Side-chain changes in a minibinder against a DUF7079 protein

The target was a DUF7079 domain-containing protein from Bacteroidota.

Target sequence: MSIIDDRLPIWVALSEFYLDTELQEQDYHFIYKQMKDSGKSIKELKEIDKYEVFPALQSNLNSVIGEWAGFDEQWLEKVCTDNYRKRKNPIFRLVVSIRNKQYYWMRREHWKVIESMFLEGSPVDQS

Starting binder: SEEVRRAFGLIWRQIKKEAREAAGDNLPKHLIKGEGEELMNPKQKKLQKKLQILVILFNIWSFLQ

Computed backbone of the complex, before any changes:
């Protein structure tokens, strides 16, 4: 299994932060499960979001006619793979970091929910 | 502050909601990059400008912090 094949579920999960819809509890549970199953730290997942997903998908949040049901998975794989190949380039990282500071507020609340789920260990039935 | 950031998020979501309502059932499910503006009706174009202004205002506010 290639490293891109292992990464695609993470890209699909993170892409939900860029959909033109309000995420529900079941959406966050799905995203959290994909992140947990990846074995990656939340710090690494934030790096993947910032440098691999954000550059491809932020325009959807900036448009009033954005994707709301889901991104085409084949297209998503292509654009995130392109960014993955550039992820260590210092100029690319600088430009992305500047833009991320400008736009992060649009997905900050999603990350707050995910971070709280990681602190609790998982969505445990509390009833 | 967190309350101000949350307020910007709520305004942004309201603009998106109004744009979806303005499109009705004609909203495309998937967009090809660069074709979005050609698909917008006049209401959506006005809301697009509001969204751009919102981003500018957030960045000014954030810089002043």
């Amino acid at each position: 299994m290639s490293i891109i094949d292992d990464r695609l579920p993470i890209w699909v999960a993170l892409s939900e932060f860029y959909l033109d819809t309000e995420l529900q509890e079941q959406d966050y549970h799905f995203i959290y499960k994909q992140m947990k199953d990846s074995g990656k730290s939340i710090k690494e997942l934030k790096e993947i979001d910032k440098y691999e997903v954000f550059p491809a998908l932020q325009s959807n949040l900036n448009s009033v006619i954005g994707e709301w049901a889901g991104f085409d998975e084949q297209w998503l794989e292509k654009v995130c793979t392109d960014n993955y190949r550039k992820r260590k380039n210092p100029i690319f990282r600088l430009v992305v970091s500047i833009r991320n500071k400008q736009y992060y507020w649009m997905r900050r609340e999603h990350w707050k929910v995910i971070e709280s789920m990681f602190l609790e260990g998982s969505p445990v039935d509390q009833s | 502050s967190e309350e101000v950031r949350r307020a910007f998020g709520l305004i942004w979501r309201q603009i998106k909601k109004e744009a979806r309502e303005a499109a009705g059932d004609n909203l495309p499910k998937h967009l090809i990059k660069g074709e979005g503006e050609e698909l917008m009706n006049p209401k959506q174009k006005k809301l697009q400008k509001k969204l751009q202004i919102l981003v500018i205002l957030f960045n000014i506010w954030s810089f002043l912090q």

Every structure and effect on binding described here is a computed prediction, and none was measured.

Round 1 tested Q48H in the binder's second helix. Gln48 had hydrogen-bonded to the backbone of target Asn62 and Val64 and rested against Val64. The substitution was predicted to reduce affinity sharply, so the starting design remained the incumbent. The variant could not be placed reliably on the target. Presumably a rigid ring could not reproduce the hydrogen bonds of glutamine's amide.

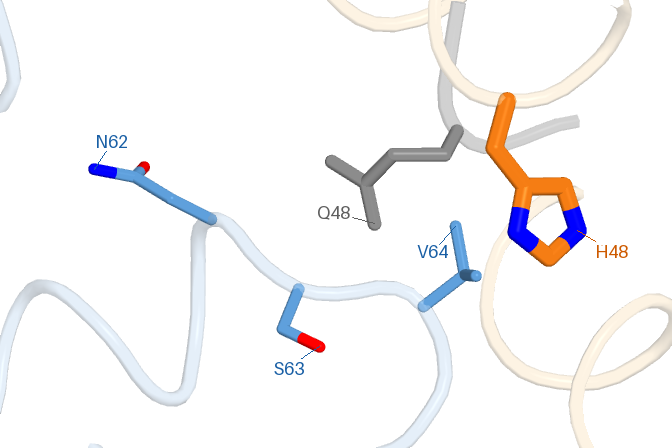
Q48H laid onto the earlier design's pose, with the old side chain gray, the new one orange, and target Asn62, Ser63 and Val64 blue. The close-ups each come from a single predicted structure, whose polar contacts are dashed; the description keeps to bonds found in a majority of the models.

Round 2 made K16N in the first helix. Binder Lys16 had formed a salt bridge with target Asp20 and hydrogen bonds to the backbone of Asn60, Leu61 and Ser63. The variant was modelled to engage the target far less strongly than the incumbent. Its pose was uncertain, but asparagine, short and neutral, probably lacked both the reach and the charge for this site.

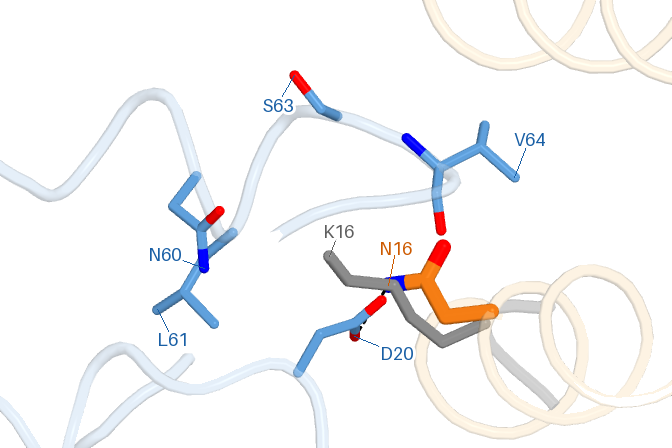
K16N with target Asp20, Asn60, Leu61 and Ser63.

Round 3 combined W12I and L27K. In the binder's first helix, Trp12 had touched target Leu61, Trp105 and Met106 and hydrogen-bonded to the Leu61 backbone. In its loop, Leu27 had touched target Trp68. Under this variant, interaction was predicted to be disfavoured. No dependable pose emerged. Either mutation could have cost nonpolar contact, and their effects could not be separated.

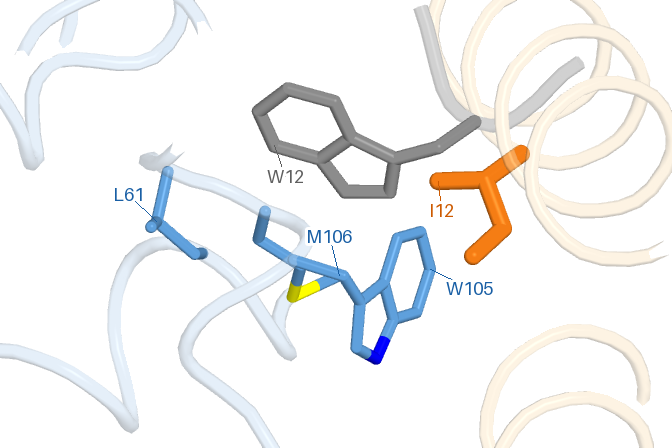
W12I with target Leu61, Trp105 and Met106.

Round 4 introduced M40E in the binder's loop, where methionine had lain against target Val64 and Ile65. The substitution reduced predicted affinity. The complex was poorly defined, though a carboxylate would plausibly be costly to bury against these nonpolar side chains.

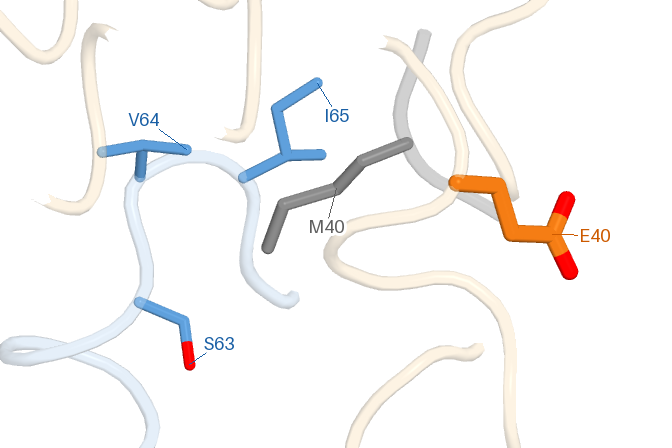
M40E with target Ser63, Val64 and Ile65.

Round 5 tested G9Y in the first helix, where glycine had only grazed target Trp105. The variant was computed to engage the target far more strongly and became the incumbent. Binder Tyr9 met target Met106 and Glu109, and binder Arg6 gained a salt bridge to Glu109. The ring likely filled space that glycine had left empty, and it may also have steadied the helix.

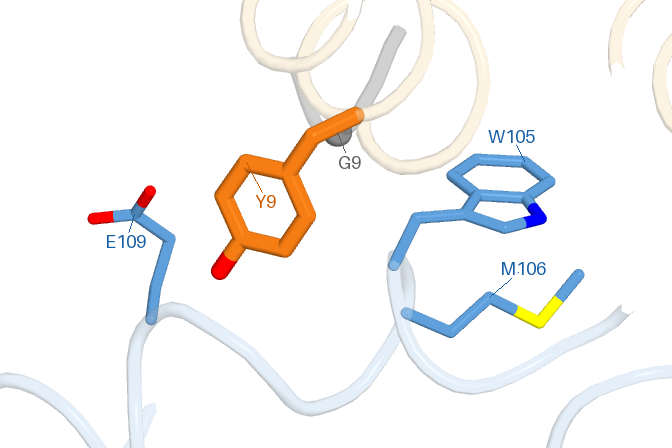
G9Y with target Trp105, Met106 and Glu109.

Round 6 made R5E in the same helix. Binder Arg5 had lain against target Arg108, which was also positive. Interaction was predicted to be favoured, and the mutation was carried forward alongside G9Y. Glu5 formed a salt bridge with target Arg108 and touched Trp105, suggesting that repulsion had become attraction.

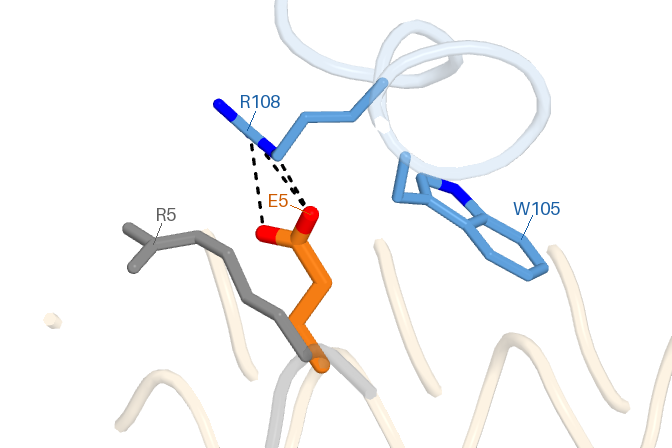
R5E with target Trp105 and Arg108.

Round 7 paired Y9E with K33L. Binder Tyr9 had contacted target Met106, while Lys33, in the binder's loop, had scarcely reached target Trp75. Together the substitutions greatly reduced predicted affinity and were dropped. Glu9 touched target Trp105 but sat near the negative Glu109, and Leu33 met target Asn60 and Trp75. Repulsion and the loss of the ring were plausible causes, although neither mutation was tested alone.

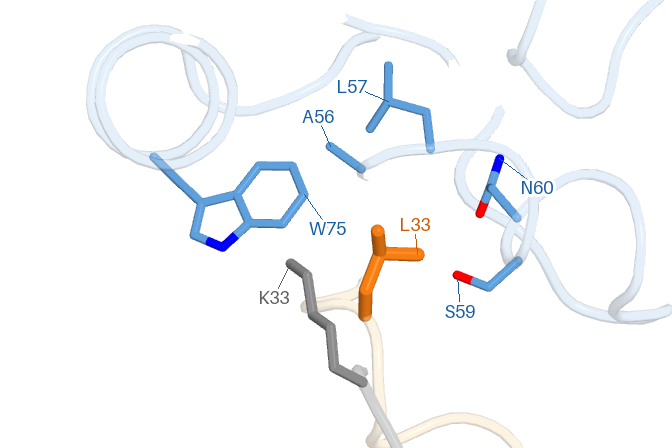
K33L with target Ser59, Asn60 and Trp75.

Round 8 tested F58Y in the second helix, where phenylalanine had leaned on target Trp105. The variant was expected to engage the target about as strongly as the incumbent and was not kept. Tyr58 preserved that contact, so the added hydroxyl apparently contributed little.

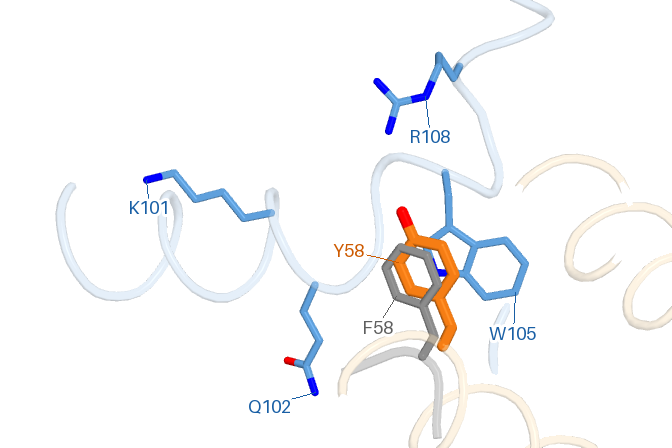
F58Y with target Lys101, Gln102, Trp105 and Arg108.

Round 9 combined K33P and N59H. Binder Lys33 had only brushed target Trp75, and Asn59, in the second helix, had touched target Gln102. Under this variant, interaction was predicted to be favoured, and both mutations entered the incumbent. Pro33 settled against target Asn60, Phe71 and Trp75, with a backbone hydrogen bond to Ser59. His59 reached target Tyr103 as well as Gln102. Proline may have shaped the loop to fit the aromatic patch, but this round alone could not assign credit.

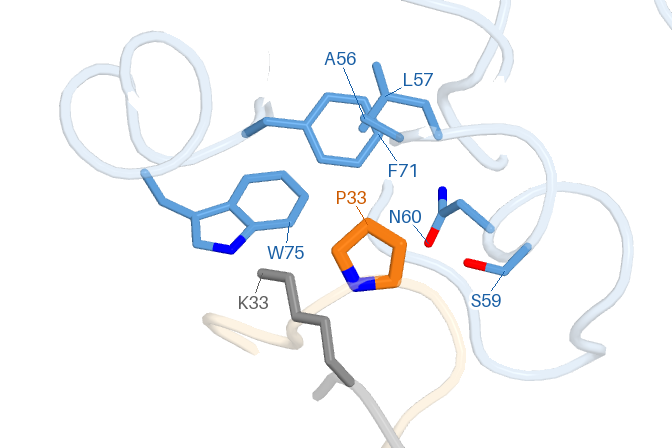
K33P, with the old binder laid onto the new pose, beside target Ser59, Asn60, Phe71 and Trp75.

Round 10 made P33Y, replacing the proline that lay against target Asn60, Phe71 and Trp75. The substitution reduced computed affinity. Of those partners, Tyr33 kept only Trp75, and the hydrogen bond to target Ser59 disappeared. A larger ring seemingly could not replace proline's compact shape and constrained backbone.

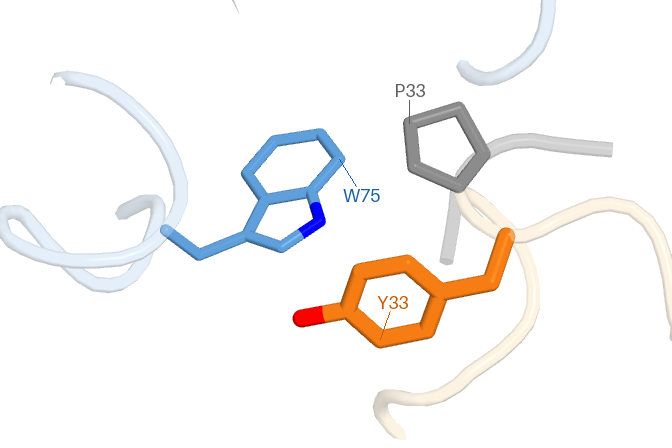
P33Y, with the old binder laid onto the new pose, beside target Trp75.

Round 11 joined E37Q in the loop with Q44S in the second helix. Both original residues had skimmed target Ile65, and binder Gln44 had also skimmed Val64. The variant was modelled to engage the target less strongly than the incumbent. Gln37 gained a hydrogen bond to target Ser63, and Ser44 stayed marginal. However, binder Leu27, Leu31 and Pro33 lost contacts with target Trp68, Ile65 and Ser59, respectively. Either mutation might have shifted the loop.

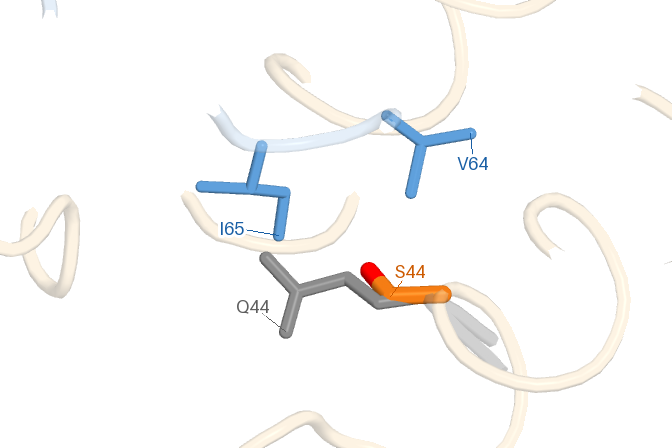
Q44S with target Val64 and Ile65.

Round 12 tested P33S, again at the proline facing target Ser59, Asn60, Phe71 and Trp75. Interaction was predicted to be disfavoured. Ser33 held no lasting contact, and binder Pro28 and His30 lost backbone hydrogen bonds to target Trp68 and Glu67. These losses fitted the idea that proline organised the surrounding loop.

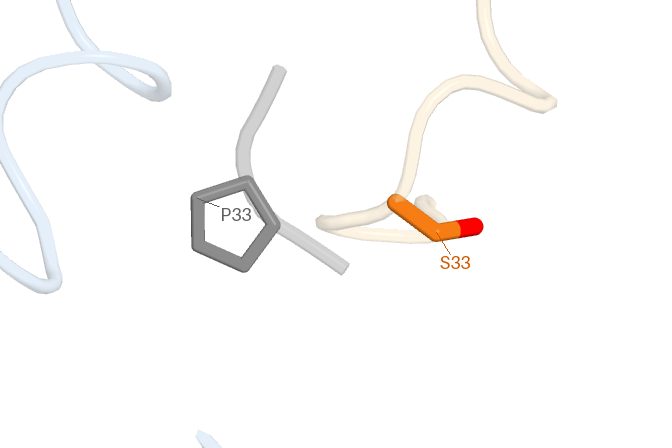
P33S, with the old binder laid onto the new pose and no target residue near enough to draw.

Round 13 introduced L51S in the second helix, where leucine had contacted target Asn62 and Val64. The substitution lowered predicted affinity. Ser51 hardly reached either residue, and binder Trp12 lost its hydrogen bond to target Leu61. Serine was probably too small and polar to support this target loop.

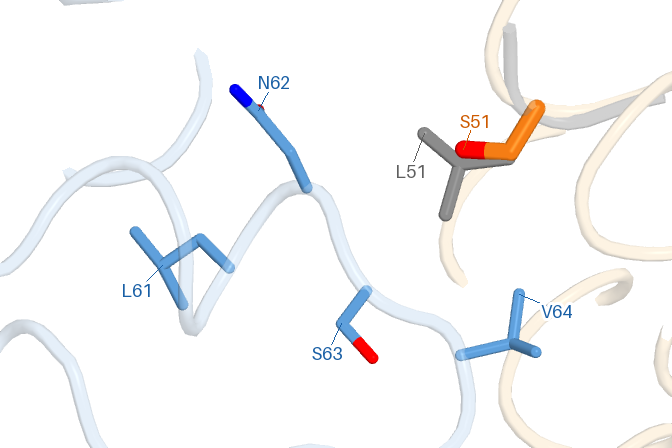
L51S with target Leu61, Asn62, Ser63 and Val64.

Round 14 made F8I in the first helix, where phenylalanine had rested on target Trp105. The variant was computed to engage the target less strongly than the incumbent. Ile8 still touched Trp105, while contacts along the binder's loop were rearranged. A flat ring may suit tryptophan better, but the contacts did not clearly explain the result.

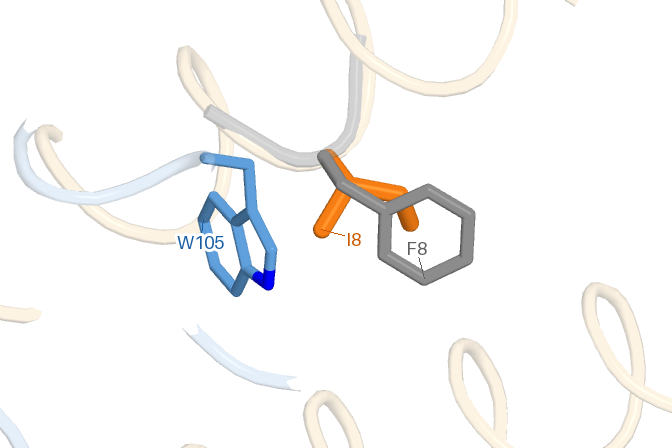
F8I with target Trp105.

Round 15 paired F58Y with H59N. Binder Phe58 had touched target Gln102 and Trp105, and binder His59 had touched Gln102 and Tyr103. Interaction was predicted to be essentially unaffected, and the incumbent stayed. Tyr58 retained only Trp105, and Asn59 only Gln102. Since F58Y alone had been neutral, His59 appeared dispensable, pointing to K33P as the main source of the gain in round 9.

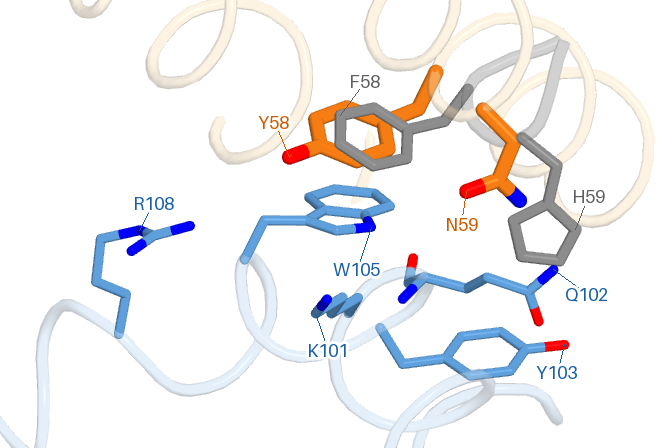
F58Y and H59N with target Gln102, Tyr103 and Trp105.

Round 16 combined M40V and Q48W. Binder Met40 had covered target Val64 and Ile65, and binder Gln48 had hydrogen-bonded to the backbone of Asn62 and Val64. The substitutions were predicted to reduce affinity greatly. Val40 made no consistent contact, and Trp48 touched Val64 without the hydrogen bonds. Both losses may have mattered, in keeping with rounds 1 and 4.

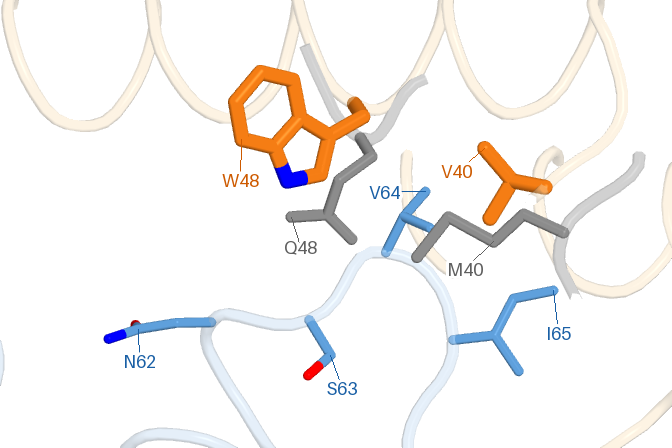
Q48W and M40V with target Asn62, Ser63, Val64 and Ile65.

The best design overall carried R5E, G9Y, K33P and N59H, and its predicted binding ranked far above that of the starting design.

Final binder: SEEVERAFYLIWRQIKKEAREAAGDNLPKHLIPGEGEELMNPKQKKLQKKLQILVILFHIWSFLQ

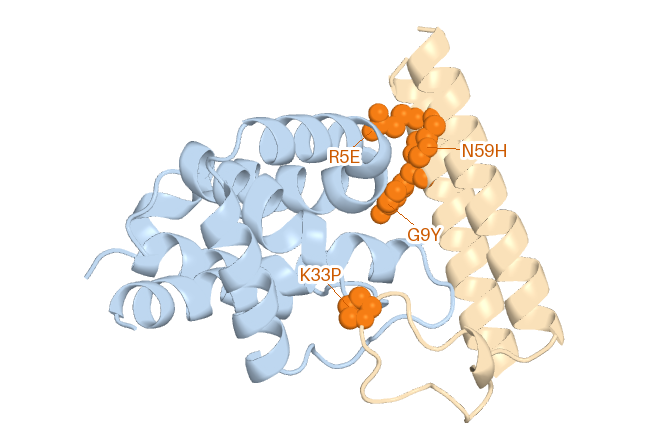
The final complex, with the target pale blue, the binder pale orange, and side chains that differ from the start as orange spheres.

The predictions favoured a binder that held the target's Asn60 to Ile65 stretch with both polar and nonpolar side chains. On the binder, this meant lysine at 16 to reach the target backbone and Asp20, glutamine at 48 for backbone hydrogen bonds, and sizeable hydrophobic residues at 40 and 51. Against the target helix bearing Trp105 and Met106, they favoured aromatic residues at binder positions 8, 9 and, less certainly, 12, with an acid at 5 opposite target Arg108. Proline was preferred at binder position 33, beside target Phe71 and Trp75, whereas positions 58 and 59 tolerated the changes tried. The predictions argued against placing like charges near target Arg108 and perhaps Glu109, offering small or charged side chains to target Val64 and Ile65, and trading the binder's Gln48 amide for a ring.